# Nanobody variants against the manganese transport regulator

Target, the manganese transport regulator: MDTSNQNKKNITASLEDYLETIYFLNNEEGVRVTDIATHLSISKPSVNRAINTLKSQGLVTHEHYGALFLTDEGLKIAKNLAKRHFVLKRFLHKVLKVEASVAEQEACMIEHCLSAETFEKLEKFVDTVLKK

Starting binder, a nanobody (VHH): EVQLVESGGGLVQPGGSLRLSCAASGFTFSDYLMSWVRQAPGKGLEWIGRIFDFGYTRYNPSLESLVTISRDNSKNTLYLQMNSLRAEDTATYYCARERILTEGKGVRSSYWGQGTTVTVSS

Predicted starting complex, target first:
Amino acid sequence: MDTSNQNKKNITASLEDYLETIYFLNNEEGVRVTDIATHLSISKPSVNRAINTLKSQGLVTHEHYGALFLTDEGLKIAKNLAKRHFVLKRFLHKVLKVEASVAEQEACMIEHCLSAETFEKLEKFVDTVLKK
Amino acid sequence: EVQLVESGGGLVQPGGSLRLSCAASGFTFSDYLMSWVRQAPGKGLEWIGRIFDFGYTRYNPSLESLVTISRDNSKNTLYLQMNSLRAEDTATYYCARERILTEGKGVRSSYWGQGTTVTVSS
Repeated sequence: MDTSNQNKKNITASLEDYLETIYFLNNEEGVRVTDIATHLSISKPSVNRAINTLKSQGLVTHEHYGALFLTDEGLKIAKNLAKRHFVLKRFLHKVLKVEASVAEQEACMIEHCLSAETFEKLEKFVDTVLKK
Repeated sequence: EVQLVESGGGLVQPGGSLRLSCAASGFTFSDYLMSWVRQAPGKGLEWIGRIFDFGYTRYNPSLESLVTISRDNSKNTLYLQMNSLRAEDTATYYCARERILTEGKGVRSSYWGQGTTVTVSS
């Protein structure tokens, strides 16, 4: 554990969910707070608080007309989370035959918990099993 | 040069199924998000759905139960499977190349194909 004076970025699982949501909703005009609030079924003040935290970490920006965009660093993190979600859902649904809606919910819960090494091994396993 | 060529359209009976294809060239297909959009005669554009470079899909909620988008990155091809077709699904169907924008830089709309026409009629 690093206890030095170094300033490090830490992202909670709930903040990661916001980042992933911005990625899924991203378009050429950007993402609005109202779109995120609707997608996640939460209040706009809660979304605004999360967005402010993500902005302070250099992961999201507000642009002209209030649209939200991912920074390059934010995009890297969000794509990784989205891929984790997809791999886990495929594993649960297609390999383990878990019902699709349950697989979706459980993928969301698990995606924040596994190390990068574990995900790489899981992805290879899923690809191997489903290749044929 | 970027090219997107849709195919597979035609006349189909109500309740039928149809698979549309989009052949892509002139860019690294596997790096891009792809989408399907349609336009019924006399109507505006209607977004059908998007498929991410790694295969995850997002759909227009009103169409989600009727369509499946897939891609084969080794063949540079995007697909749209449509089932239980109705007369209201009569439209010109377009594939489009998209990308995720960062930092709000203005980039013109995705490249579009010329479209393929689907007619649902008895």

The site on the target includes the helical residues Tyr23, Phe24, Leu25, Asp72, Leu75, Lys79, Ala82, Lys83 and Phe86. Strands contribute Thr61, Glu63, Phe69 and Leu70, and loops contribute Asn26, Asn27, Glu28 and Thr71. Numbering is sequential along each chain and follows no antibody scheme.

None of these binders has been made or assayed, so all structures and binding effects are predictions. Each mutant is built from the running best and ranked against it. At first that is the starting binder, which has no reliably modelled position on the target.

1. Introducing G55M into the binder's CDR2 lowers its predicted affinity for the target. Neither version can be placed with confidence, so contacts do not explain the drop. Glycine takes up little room and allows unusual backbone angles, and the loop may need one of those properties. The starting binder remains the running best.

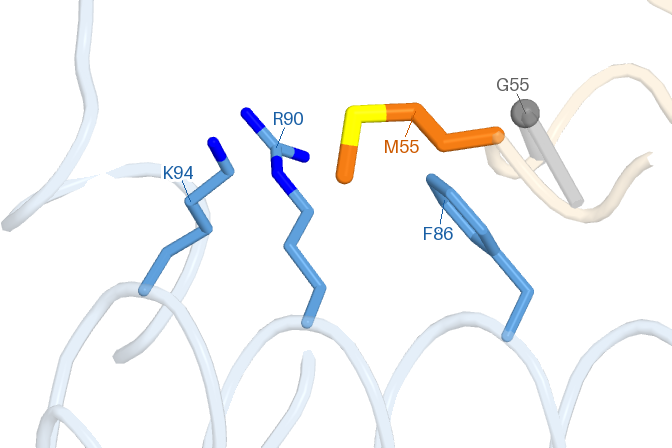
G55M, with the old residue in gray, the new one in orange, and target Phe86, Arg90 and Lys94 in blue. Here and below, any dashes link polar atoms that lie close in one sampled model; the description keeps to bonds found in a majority of the models.

2. If we introduce I100S in CDR3, we can expect looser binding. A branched hydrocarbon gives way to a small polar side chain. The loss of nonpolar surface is a possible cause, but the pose is uncertain both before and after. The binder keeps Ile100.

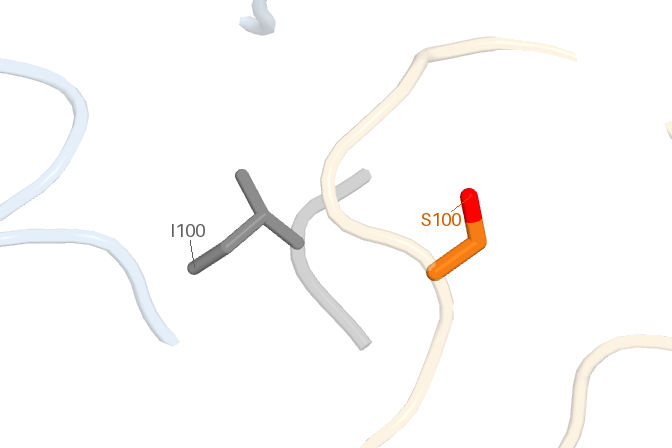
I100S, with no target residue near enough to be drawn.

3. As far as predicted binding goes, Y56M in CDR2 is neutral. An aromatic ring is exchanged for a flexible, sulfur-containing chain. With no dependable pose for either version, there are no contacts to compare, and the mutation is not carried forward.

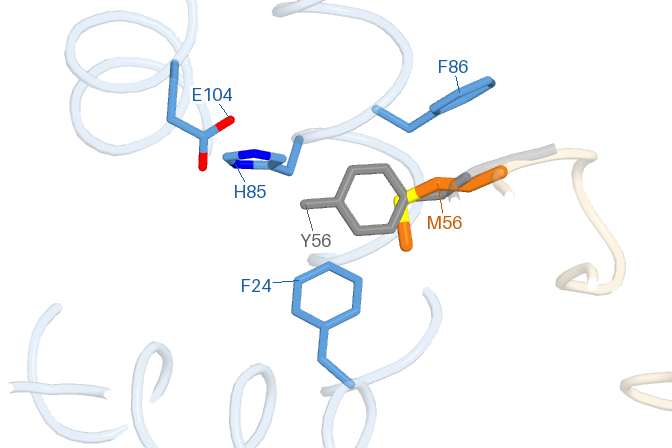
Y56M, shown with target Phe24, His85, Phe86 and Glu104.

4. L101W in CDR3 has essentially no effect on predicted binding. Unlike the running best, this mutant does take up a defined pose. Binder Trp101 hydrogen-bonds through its backbone to target Asn26 and rests against target Asn27, Glu28 and Phe69. These contacts bring no better ranking, so Leu101 stays.

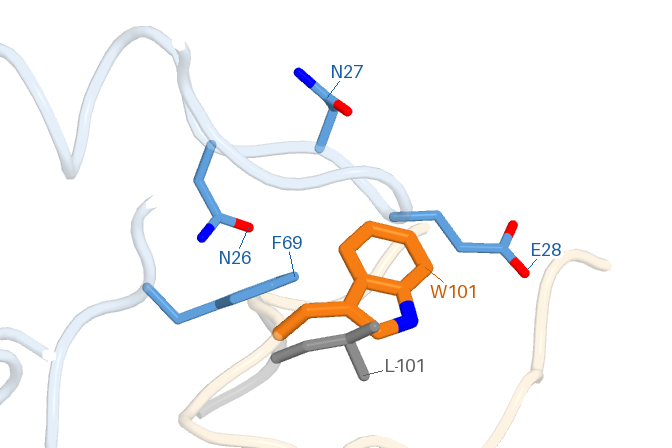
L101W, shown with target Asn26, Asn27, Glu28 and Phe69.

5. Following E103N in CDR3, the complex is predicted to be more stable. The Glu103 binder has no settled pose, whereas Asn103 makes a backbone-to-backbone hydrogen bond with Leu70 on a target strand and leans on target Thr71. That bond does not use the side chain, so the benefit may come from removing a negative charge near target Glu63 and Asp72, letting the loop approach. This mutant becomes the running best.

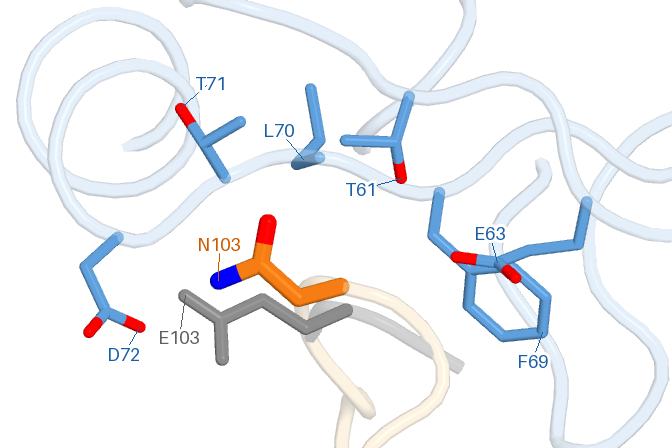
E103N, shown with target Thr61, Glu63, Phe69, Leu70, Thr71 and Asp72.

6. Introducing R108N into CDR3 lowers the binder's computed affinity. Binder Arg108 lies against target Glu28 and hydrogen-bonds to its backbone, while the Asn108 mutant cannot be placed reliably. Asparagine is probably too short to do the same job, and it gives up a positive charge beside an acidic residue. Arg108 is retained.

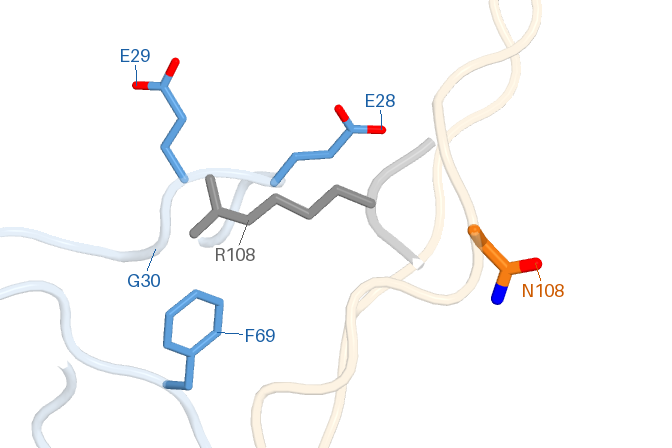
R108N laid onto the earlier pose, with target Glu28, Glu29, Gly30 and Phe69.

7. If we introduce D53G in CDR2, the prediction is much looser binding. Binder Asp53 forms a salt bridge with Lys79 on a target helix. Glycine has no carboxylate to offer, and the whole pose becomes uncertain. Both the lost charge pair and a floppier loop could contribute. The running best is unchanged.

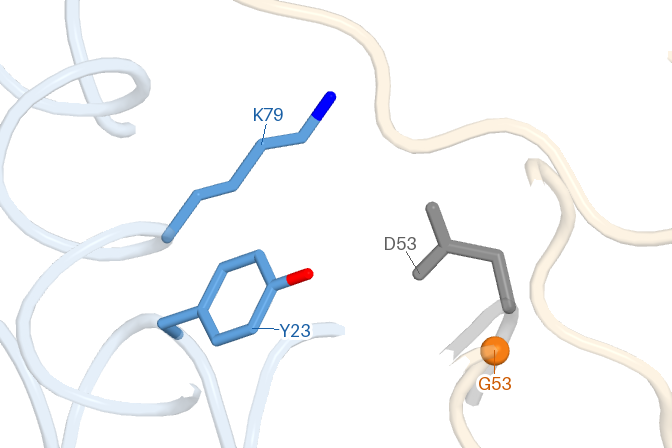
D53G, shown with target Tyr23 and Lys79.

8. For predicted binding, G55L in CDR2 is strongly detrimental. Binder Gly55 only grazes target Phe86, and leucine, which might seem a good partner for that ring, leaves the binder without a trustworthy pose. Together with G55M, this suggests that the position has no room for a large side chain or needs glycine's backbone freedom. Gly55 stays.

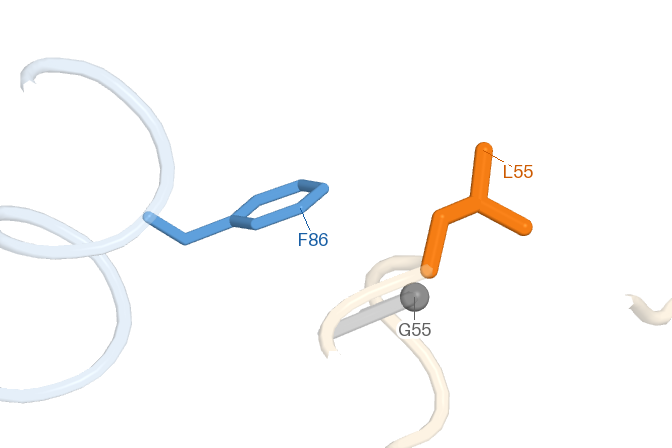
G55L laid onto the earlier pose, with target Phe86.

9. S110D in CDR3 improves predicted binding. Binder Ser110 hydrogen-bonds to target Glu28 through both backbone and side chain, while Asp110 has no lasting contact with the target. Elsewhere, binder Arg58 gains contact with target Leu25, binder Val107 pairs its backbone with that of target Asn27, and binder Ile100 leaves target Asn26. One reading is that aspartate moves away from the like-charged Glu28 and the binder settles more favorably on the target loop. The running best now carries E103N and S110D.

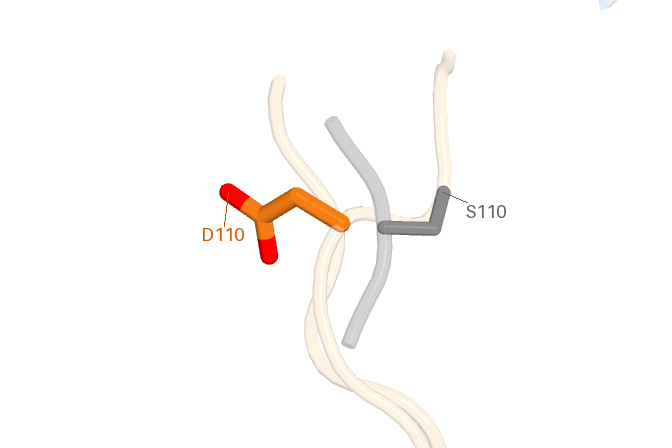
S110D, with no target residue near enough to be drawn.

10. Following G104W in CDR3, the modelled complex is about equally stable. Binder Gly104 skims target Thr61, Glu63 and Phe69. Trp104 lies against target Glu63, His64 and Phe69, and its backbone hydrogen-bonds to Glu63. Binder Ile100 also gains contact with target Asn26, and binder Leu101 with target Asn26 and Glu28. However, binder Thr102 loses its hydrogen bond to target Asp72 and its packing against Asp72 and Leu75. Gains and losses appear to cancel, and Gly104 is kept.

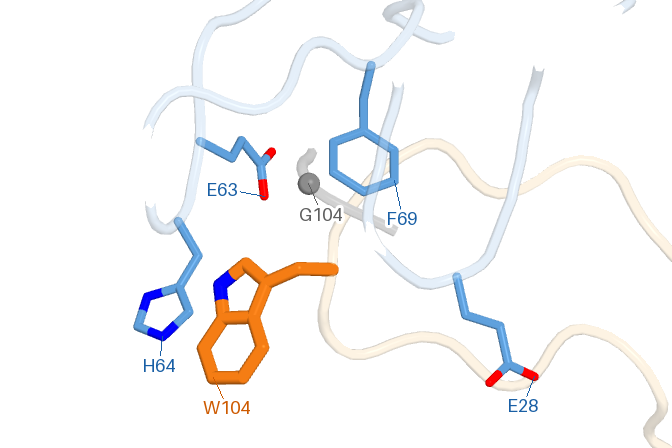
G104W, shown with target Glu28, Glu63, His64 and Phe69.

11. Introducing D53G, now alongside S110D, sharply lowers the binder's predicted affinity. In this running best, Asp53 has no persistent target contact, yet glycine again leaves the pose unresolved. The salt bridge alone therefore cannot explain both results. Aspartate may help hold CDR2 in shape, and it stays.

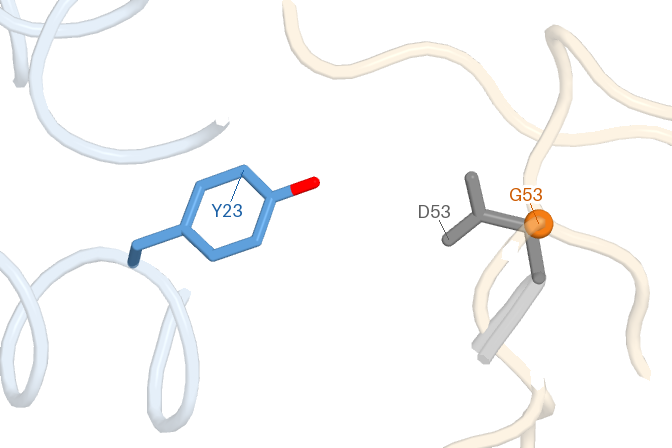
D53G, shown with target Tyr23.

12. If we introduce R58L in CDR2, looser binding is expected. Binder Arg58 sits against target Leu25, whereas Leu58 only brushes target Phe24. Although these target side chains are hydrophobic, leucine seems to lack the reach or the polar tip that suits this spot. Arg58 is kept.

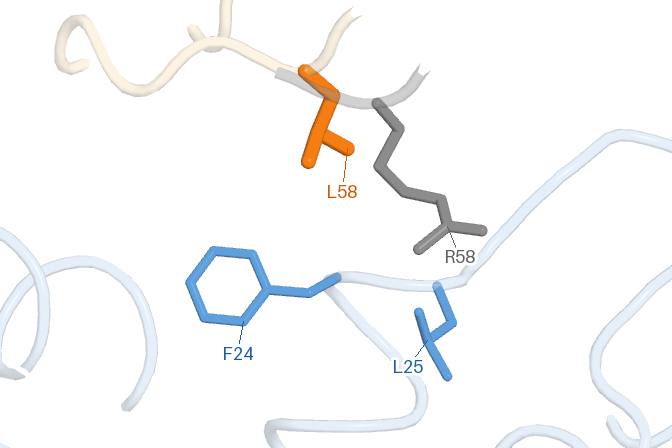
R58L, shown with target Phe24 and Leu25.

13. As far as computed binding goes, V107Y in CDR3 is highly detrimental. Binder Val107 nestles against target Asn26 and Asn27 and shares a main-chain hydrogen bond with Asn27. With tyrosine, no reliable pose remains. The large ring probably keeps the two backbones from coming close enough to pair. Val107 stays.

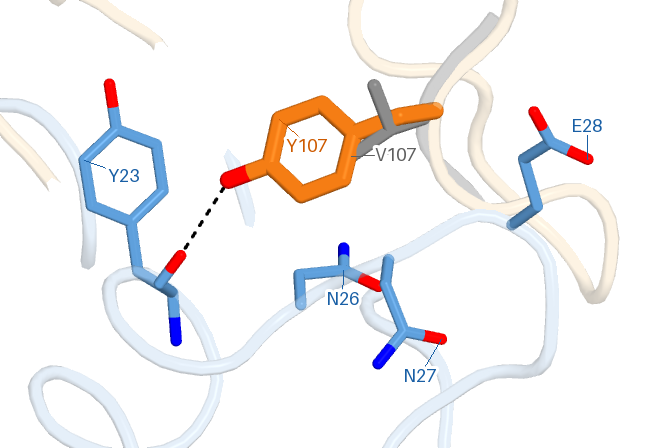
V107Y, shown with target Tyr23, Asn26, Asn27 and Glu28.

14. F52N in CDR2 weakens predicted binding. Binder Phe52 meets the aromatic target residues Tyr23 and Phe24, while Asn52 makes only glancing contact with Phe24. New hydrogen bonds appear, from binder Asp53 to target Tyr23 and from binder Arg58 to the backbone of target Leu25. They apparently do not repay the lost nonpolar burial, and Phe52 is retained.

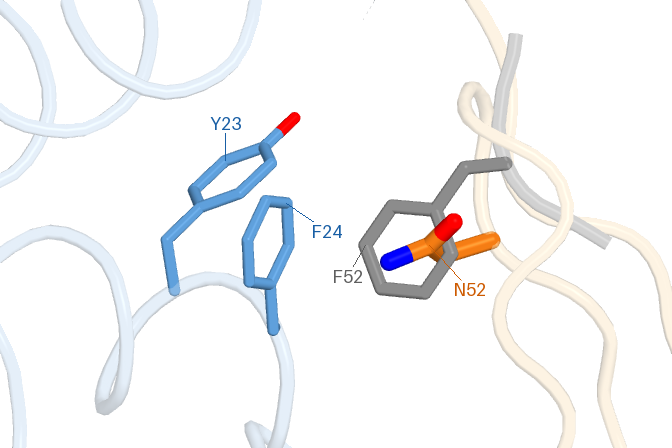
F52N, shown with target Tyr23 and Phe24.

15. Following Y56M, now alongside E103N and S110D, the complex is predicted to be far more stable. Binder Tyr56 touches target Phe24 and Phe86, and Met56 keeps both while also reaching Tyr23 and Ala82. Binder Phe54 gains contact with target Lys79, and binder Arg58 gains hydrogen bonds to the backbone of target Leu25 and Asn26, although binder Phe52 loses target Phe24. Flexible methionine plausibly fits this helical surface better than a rigid ring. Its neutral result in mutant 3 suggests that the benefit depends on the CDR3 mutations positioning the binder. Y56M joins the running best.

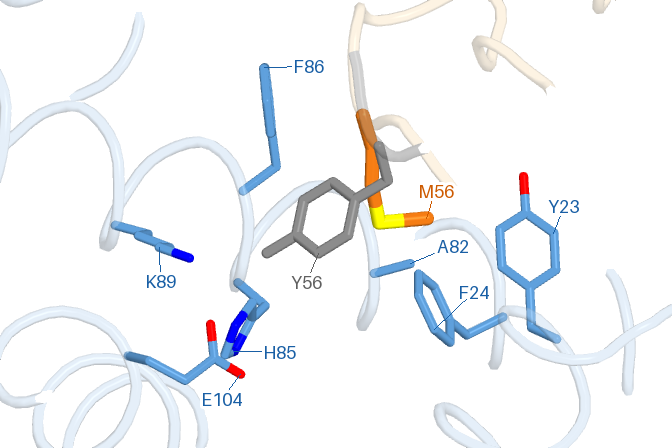
Y56M, shown with target residues including Tyr23, Phe24, Ala82 and Phe86.

16. Introducing R58Y into CDR2 lowers the binder's expected affinity. Tyr58 preserves arginine's packing against target Phe24 and Leu25, but not its hydrogen bonds to the backbone of target Phe24, Leu25 and Asn26. Binder Met56 also slips off target Ala82. Since leucine fares worse too, the position seems to favor arginine's length and its ability to donate hydrogen bonds to carbonyls where a helix ends. Arg58 stays.

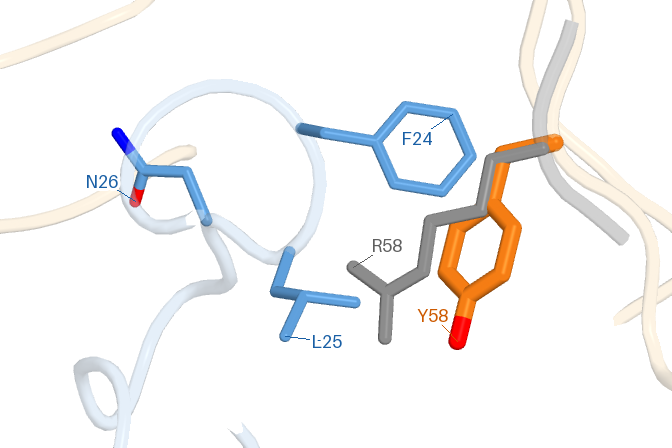
R58Y, shown with target Phe24, Leu25 and Asn26.

17. If we introduce T102N in CDR3, the modelled binding is much looser. Binder Thr102 fits against target Leu70, Thr71, Asp72 and Leu75 and hydrogen-bonds to Asp72, while Asn102 scarcely reaches Asp72. Hydrogen bonds are also lost from binder Arg58 to the backbone of target Phe24, and from the backbone of binder Val107 to target Asn26. Threonine's hydroxyl and methyl groups likely match this mixed polar and nonpolar surface in a way an amide cannot. Thr102 is kept.

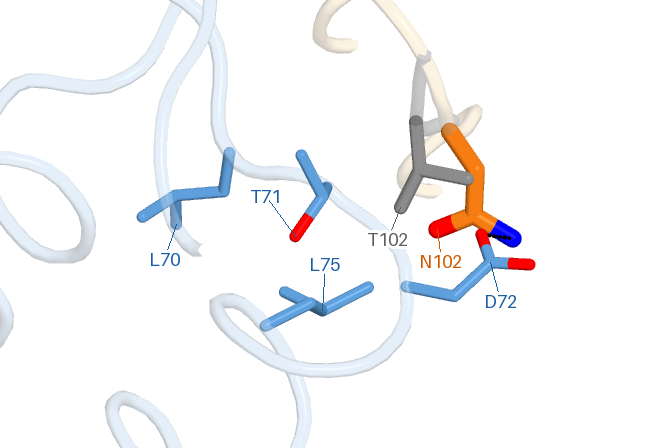
T102N, shown with target Leu70, Thr71, Asp72 and Leu75.

18. For predicted binding, K105S in CDR3 is neutral. Lysine and serine each make only marginal contact with target Phe69, which suggests that neither length nor charge matters much here. The running best keeps Lys105.

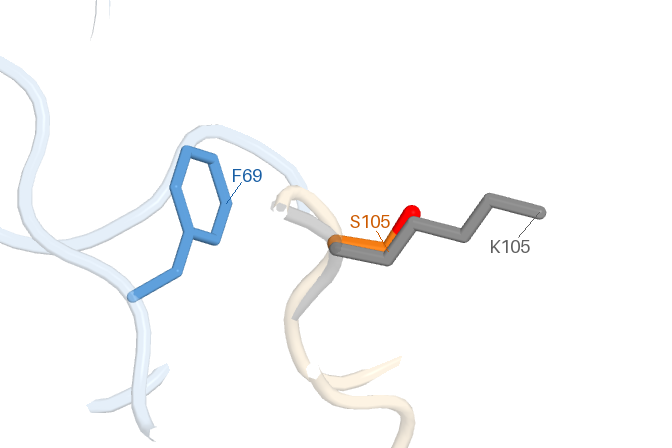
K105S, shown with target Phe69.

The best design overall carries Y56M, E103N and S110D. It ranks far above the starting binder in predicted binding, and its interface is modelled with confidence.

Final binder: EVQLVESGGGLVQPGGSLRLSCAASGFTFSDYLMSWVRQAPGKGLEWIGRIFDFGMTRYNPSLESLVTISRDNSKNTLYLQMNSLRAEDTATYYCARERILTNGKGVRSDYWGQGTTVTVSS

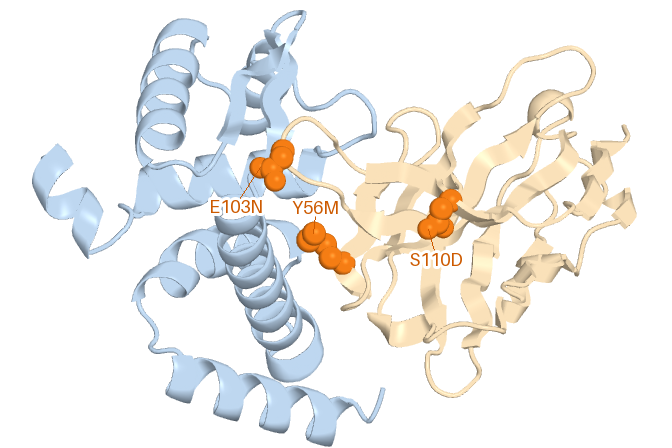
The whole final complex, with the target in pale blue, the binder in pale orange and the side chains that differ from the start as orange spheres.

The predictions favor a binder whose CDR2 covers the target's helical surface with nonpolar side chains. That means an aromatic Phe52 against target Tyr23 and, with the CDR3 mutations in place, a flexible Met56 among target Tyr23, Phe24, Ala82 and Phe86. Binder Phe54, never varied here, spans target Tyr23, Lys79, Ala82, Lys83 and Phe86. Charged residues complete this patch: binder Asp53 pairs with target Lys79, binder Arg58 bonds to the target backbone from Phe24 to Asn26, and binder Arg50, also unvaried, bonds to the backbone of Asn26.

In CDR3, the predictions favor compact side chains and backbone pairing. Binder Ile100 supplies nonpolar contact with target Tyr23 and Leu75, and binder Thr102 suits the surface around target Asp72. A neutral Asn103 and a small Val107 bring the binder's main chain to target Leu70 and to target Asn27 and Glu28, respectively. Arginine is preferred to asparagine at binder position 108, and aspartate to serine at 110, though neither is a steady contact in the final complex.

The changes to avoid in the binder are bulk at 55 or 107, glycine at 53, small polar residues at 52 or 100, asparagine at 102, and leucine or tyrosine at 58. Tryptophan at 101 or 104 adds contacts without any predicted gain in binding.